The target was a bacterial MEKHLA domain-containing protein, possibly just one domain of it. Its site combined a helix bearing charged and hydrophobic side chains with a largely nonpolar patch of sheet and nearby loops.

Target sequence: MKQYPSPENGYLHEHADLLISSYQRLTGKKLIDSRHVDIGKALFDADFVVVSHGTESDPIFNYGNKSALKSFELSWSEFVALPSRKSAKPLDRDERQDLLARVTAFGFIDDYRGLRISSTGRTFWIENATVWNLIDNNGAFRGQAAMFKP

Starting 93-residue minibinder: MSRRRREKVKFKEEEIKEIFGGNPDKIEVFRLALKAFNAPGEEAVKLIKEAQDKIEKYGIDPAEFIRLVRKYNGGHNRFFYYFLIALLNFTIF

Predicted complex (target, then binder):
Amino acid sequence: MKQYPSPENGYLHEHADLLISSYQRLTGKKLIDSRHVDIGKALFDADFVVVSHGTESDPIFNYGNKSALKSFELSWSEFVALPSRKSAKPLDRDERQDLLARVTAFGFIDDYRGLRISSTGRTFWIENATVWNLIDNNGAFRGQAAMFKP
Amino acid sequence: MSRRRREKVKFKEEEIKEIFGGNPDKIEVFRLALKAFNAPGEEAVKLIKEAQDKIEKYGIDPAEFIRLVRKYNGGHNRFFYYFLIALLNFTIF
């Protein structure tokens, strides 16, 4: 997940498939219109933000589409080196507990609201964001993803 | 999307005790997690919050907890195992 999405790597097709299939399995909605031939490119070029991180204890972003890079004002290499906790204002304990409990119980939430911080220190609100668990074809937990409209 | 489509997971009390060497704190957390996995919607959320509180209160190390469950290797439901990983490795955007 460290290479920039490009035609040569199918726009990180395997990871894009993980994002899209987990979203559909958990929410019942399509993240990307089924008419797209190249789902990796479609996700990378989408007009909404998609980000993800892995399972490590202080997770670092491992994907951000073009809209995400624009919103956070980061290059790809900077984004995939950024701990996800540094992109957001910390929640208080009870808010964080409730959010994580709901994502664990349901596999997703779609009413997430949070304050984000770009690399230049600009804050922006996201509302009605979807946060979902990334579950591969074997049922293994691979991390979390979020989607929001900028 | 509150309803799970997977079969409920069951453990015998003797299995649970064996996994954790009789440790009452870990057994309590495991029972809560198992109950949460098998529970519908809002009941699961409540049970998960209780488990999270106990994990913090008892100072349970997530890696050790998961290792003990994995070591048992009783052919148990892999989805419950992945549920435990999500429960114990809280992440947020």

The binder's third helix lay along the target helix, its fifth helix reached the target loop around G139, and its tail rested on the sheet. All structures and outcomes here were predicted by computer, not measured. Below, mutated residues are the binder's, and the partners they touch are the target's.

## Round 1

The mutations were L to H at position 87, which grazed T104, and F to Y at position 93, which sat among V51, H53, F61, V131 and A146. The variant ranked far worse than the start and could not be placed reliably. Added polarity may have suited neither spot.

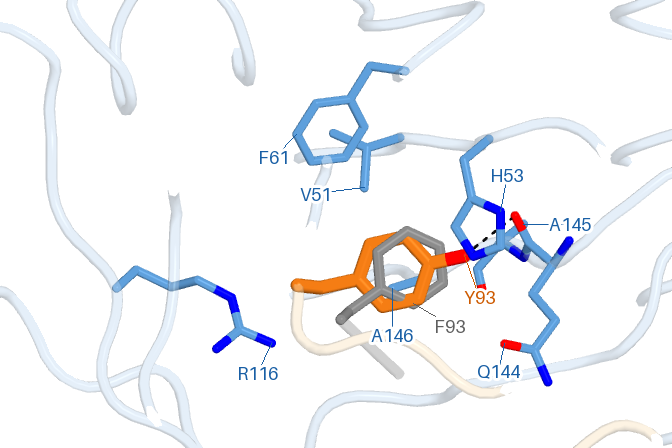
F to Y at position 93 near target V51, H53 and F61, with the old side chain gray, the new one orange and the target blue. Throughout, dashed lines are the polar contacts of just the one model drawn; a bond that most other predictions lack is treated as absent in the text.

## Round 2

K to S at position 49 removed a salt bridge to D98, while F to D at position 93 replaced the ring on the sheet. Predicted binding fell sharply, leaving no dependable pose. Burying a carboxylate among nonpolar residues is costly, though either change could have been responsible.

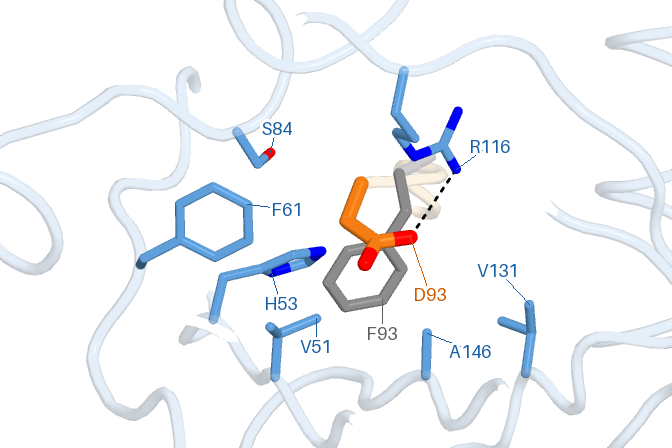
F to D at position 93, near target V51, F61 and V131.

## Round 3

R to Q at position 4, which had no lasting contact, came with K to E at position 49, the partner of D98. The result scored far below the start, with no credible complex. Losing the lysine and putting an acid beside D98 seemed the likelier cause.

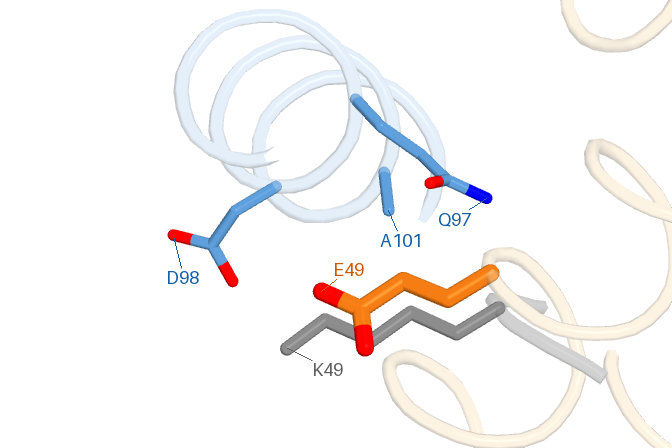
K to E at position 49, with target Q97, D98 and A101.

## Round 4

This round tried A to I at position 86, which brushed T104 and F141, and I to L at position 92, which leaned on L99. The pair was predicted to bind more tightly and became the working design. I86 settled against T104, N133 and F141, while L92 added L100 and V131. Fuller hydrophobic packing probably outweighed a lost backbone hydrogen bond from binder F93 to target Y112.

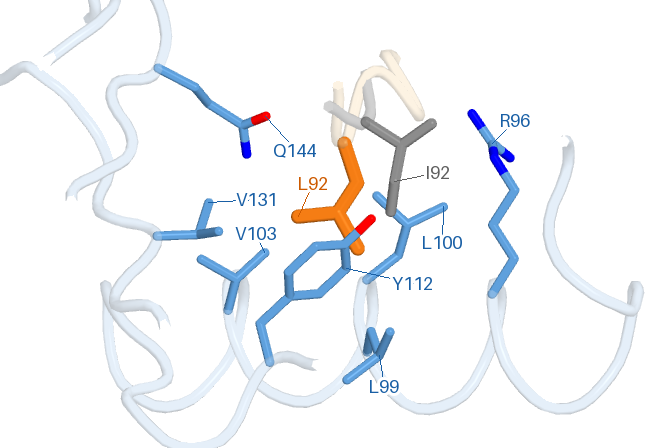
I to L at position 92, with target L99, L100 and V131.

## Round 5

E to L at position 42 replaced the salt-bridge partner of R102, and Y to I at position 82 replaced a ring lying over G139, A140 and F141. This ranked worse than the working design. L42 found no steady partner and I82 kept only F141, so either loss could have mattered.

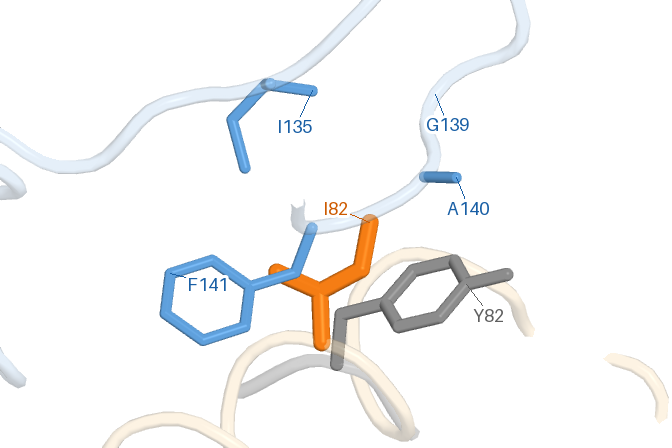
Y to I at position 82, beside target G139, A140 and F141.

## Round 6

Q to S at position 52, which skimmed Q97, L100 and A101, was paired with Y to F at position 82 on the G139 loop. The variant was expected to be a weaker binder. S52 only brushed Q97, F82 moved to T104, and binder R78 lost its hydrogen bond to target N138. A looser hold on the loop may explain it.

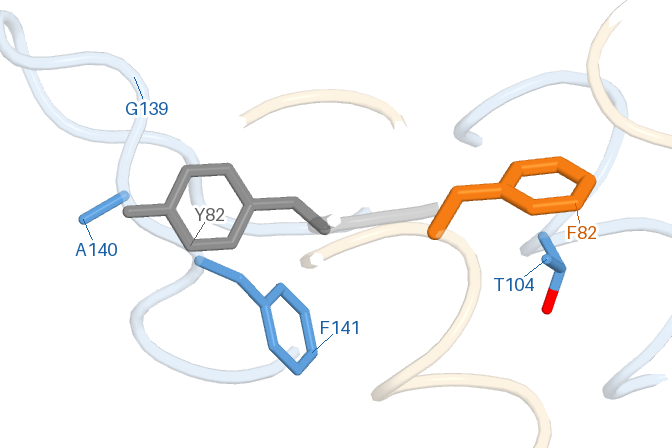
Y to F at position 82, with target T104, G139 and F141.

## Round 7

Y to F at position 82 returned, now with I to T at position 48, which had rested against A101, T104 and A105. It scored far below the working design, and no pose was trustworthy. Since F82 had accompanied a milder drop before, suspicion fell on the smaller, more polar T48.

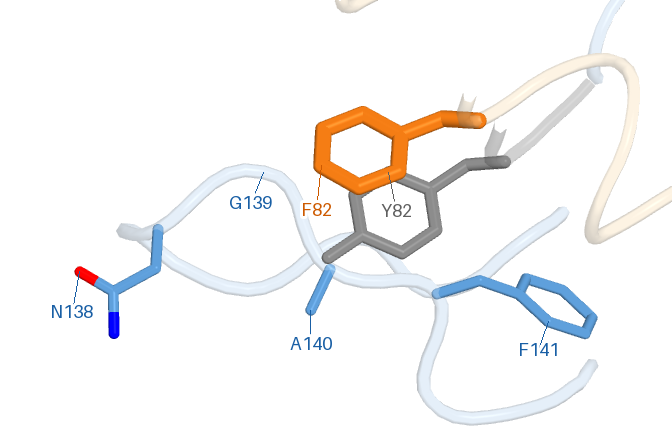
Y to F at position 82, beside target N138 through F141.

## Round 8

The mutations were I to Q at position 85, which touched F141, and F to I at position 93 in the sheet pocket. Together they were predicted to boost binding and were carried forward. Q85 retained F141, which binder N89 now also reached. I93 kept the ring's neighbors and made backbone hydrogen bonds to R116 and Q144, suggesting that the pocket did not require an aromatic residue.

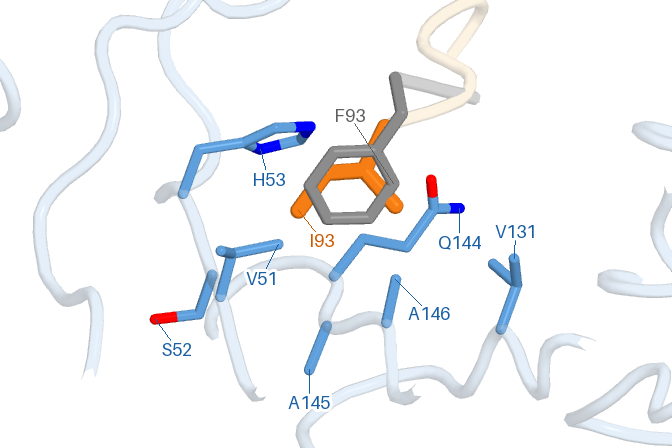
F to I at position 93, among target V51, H53, V131 and Q144.

## Round 9

Q to Y at position 52, lightly touching the target helix, came with L to I at position 87, against T104. The variant ranked worse, even though Y52 hydrogen-bonded to T104 and the L100 backbone. I87 drew back from T104, binder K49 lost Q97, and binder Q85 lost F141. The new contacts apparently did not repay those losses.

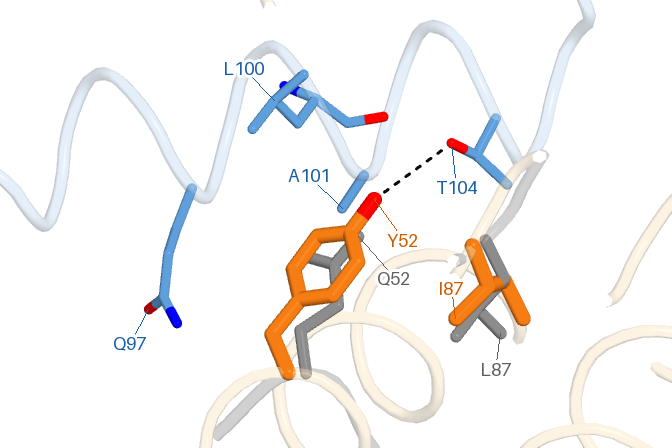
Q to Y at position 52 and L to I at position 87, with target Q97, L100 and T104.

## Round 10

F to L at position 83 altered a contact with T104, and N to V at position 89 one with F141. The pair was predicted to bind much more weakly. The binder shifted, L83 had no stable partner, and V89 only grazed P59, R96 and L100. The original residues may have helped seat the fifth helix.

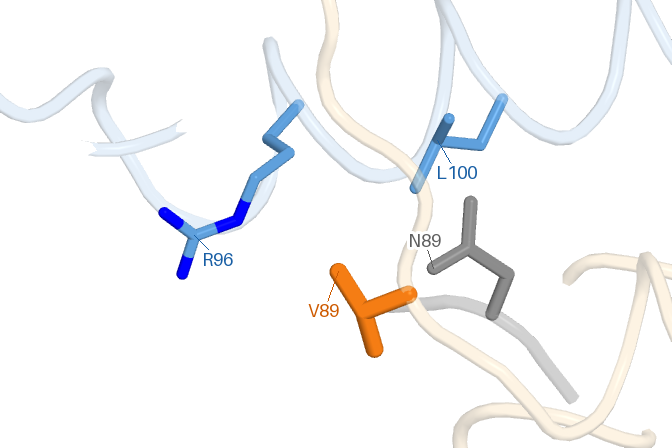
N to V at position 89 near target R96 and L100, with the old binder overlaid on the new pose.

## Round 11

L to Y at position 87, beside T104, was combined with T to W at position 91, which touched H53 and P59 and bonded to Q144 through its backbone. This scored below the working design. Y87 lost steady contact, W91 reached T55, P59 and F141, and the pose moved, breaking binder E42's salt bridge to R102. The added bulk plausibly displaced the binder.

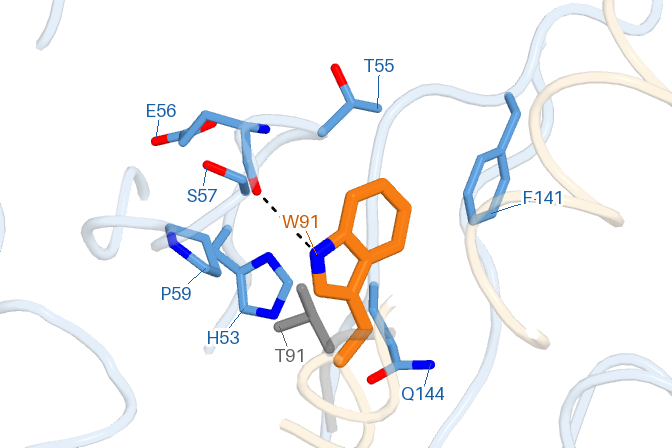
T to W at position 91, with target T55, P59 and F141.

## Round 12

Next came Y to E at position 82, over G139 and A140, and Q to E at position 85, on F141. They were predicted to diminish binding. E82 lay against I135 and G139, and E85 still met F141. The contacts explained little, though charges on this uncharged patch may have been costly.

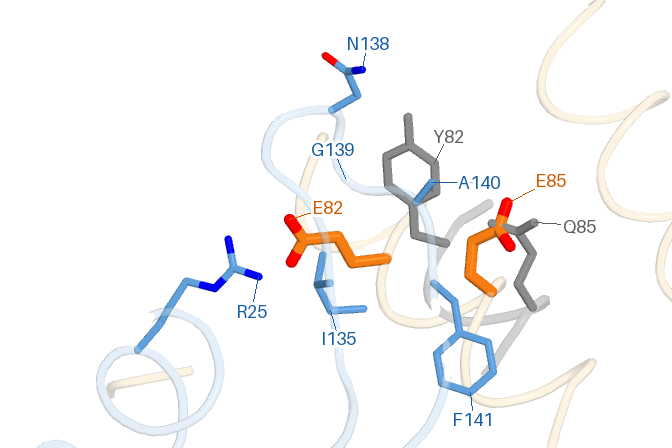
Y to E at position 82 and Q to E at position 85, with target I135, G139 and F141.

## Round 13

V to W at position 45, nestled against R102 and F106, accompanied Q to M at position 52, which skimmed the same helix. The design ranked far worse and gave no reliable complex. Tryptophan may have been too large to fit between the helices.

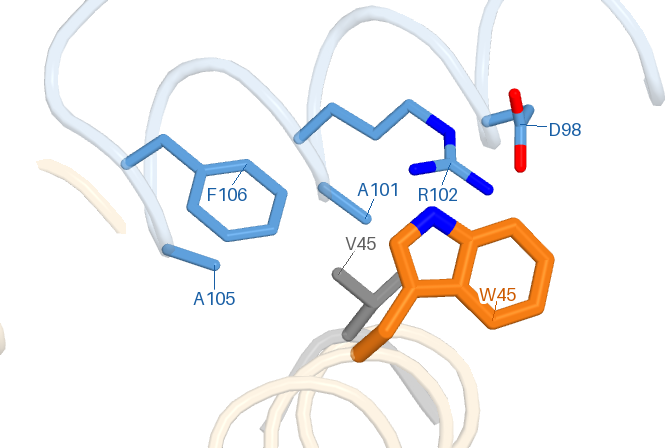
V to W at position 45 near target R102 and F106, with the variant overlaid on the earlier pose.

## Round 14

E to K at position 56 reversed the charge that paired with R93, and Y to H at position 82 changed the ring over G139 and A140. Predicted binding was about the same, so the working design stayed. H82 kept both contacts while K56 had no steady partner, suggesting that this salt bridge was dispensable.

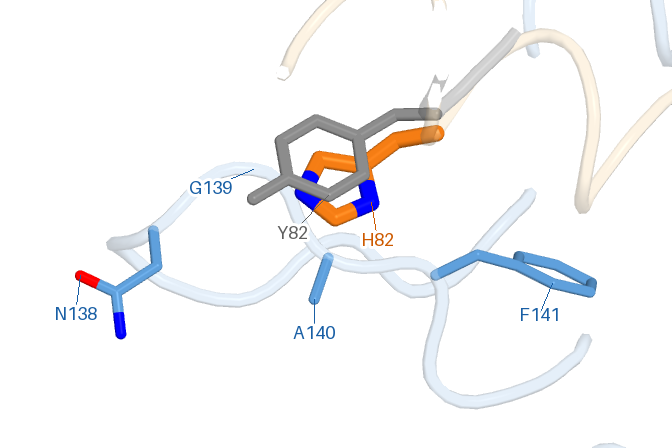
Y to H at position 82, beside target G139 and A140.

## Round 15

Y to M at position 82, on the G139 loop, went with L to K at position 87, on T104. A far weaker binder was expected, and its placement was uncertain. A charge in place of the packed leucine was a plausible cause, though it was not tested alone.

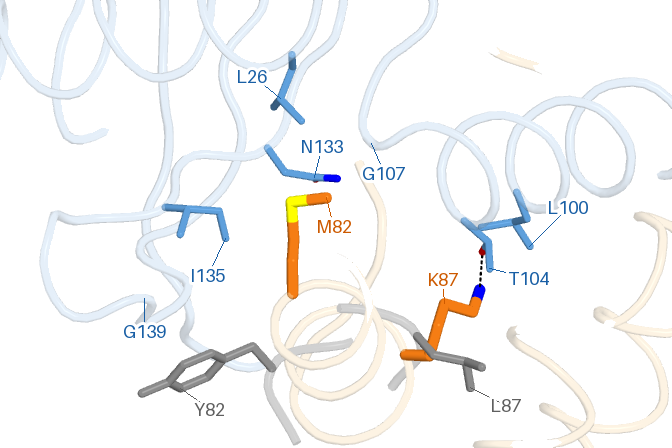
Y to M at position 82 and L to K at position 87, with target T104, I135 and G139.

## Round 16

This round combined D to Q at position 53, hydrogen-bonded to Q97; Y to T at position 82, over G139 and A140; and T to S at position 91, against H53 and P59. The variant ranked better and became the working design. Q53 kept its bond, T82 hydrogen-bonded to the G139 backbone, and S91 bonded to H53 while retaining Q144. Small hydroxyl side chains may have suited these polar partners, but no mutation could be credited alone.

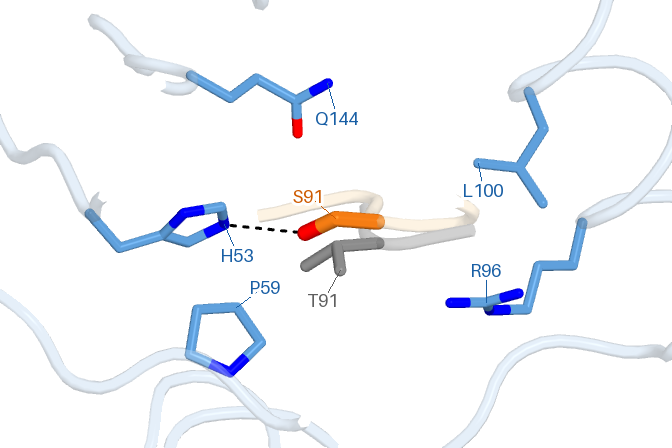
T to S at position 91, with target H53, P59 and Q144.

## Round 17

The mutations were Q to V at position 52, skimming the target helix; R to L at position 78, bonded to the N138 backbone; and L to F at position 87, on T104. They scored far below the working design. V52 met Q97 and L100, and F87 kept T104, but L78 could not make arginine's hydrogen bond. Binder K49 also traded target D98 for D94, and binder S91 lost its bond to Q144. These losses probably outweighed binder E56's new polar contacts.

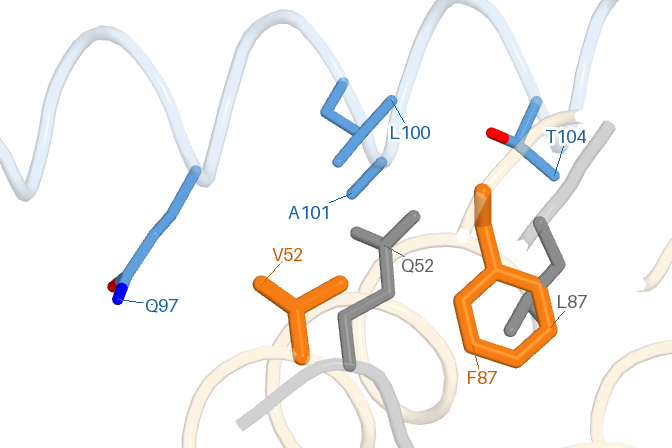
Q to V at position 52 and L to F at position 87, with target Q97, L100 and T104.

## The overall best design

The round 16 design ranked far better than the start and had a confidently predicted interface. It carried Q53, T82, Q85, I86, S91, L92 and I93.

Final sequence: MSRRRREKVKFKEEEIKEIFGGNPDKIEVFRLALKAFNAPGEEAVKLIKEAQQKIEKYGIDPAEFIRLVRKYNGGHNRFFYTFLQILLNFSLI

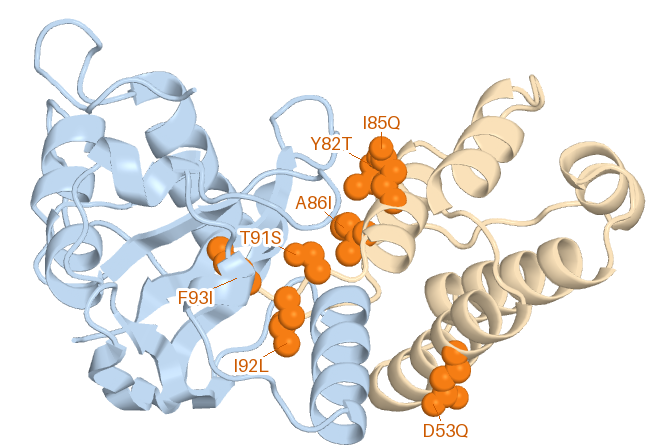
The final complex, with the target pale blue, the binder pale orange and side chains that differ from the start as orange spheres.

## What this target wants

The predictions favored a hydrophobic tail, with binder I93 in the pocket around target V51, F61 and V131, and binder L92 against target L99 and L100. Along the target helix they favored compact nonpolar residues at binder positions 45 and 48, with F83, I86 and L87 gathered around target T104.

Around that core, they favored binder K49 and E42 opposite target D98 and R102, binder R78 and T82 bonding to the loop backbone, and a small hydroxyl at binder position 91.

They disfavored tryptophan at 45 or 91, polar side chains at 48 or 93, acids at 49, 82 or 85, and every replacement tried for Q52 or L87. Because mutations always came in combinations, these preferences remain inferences.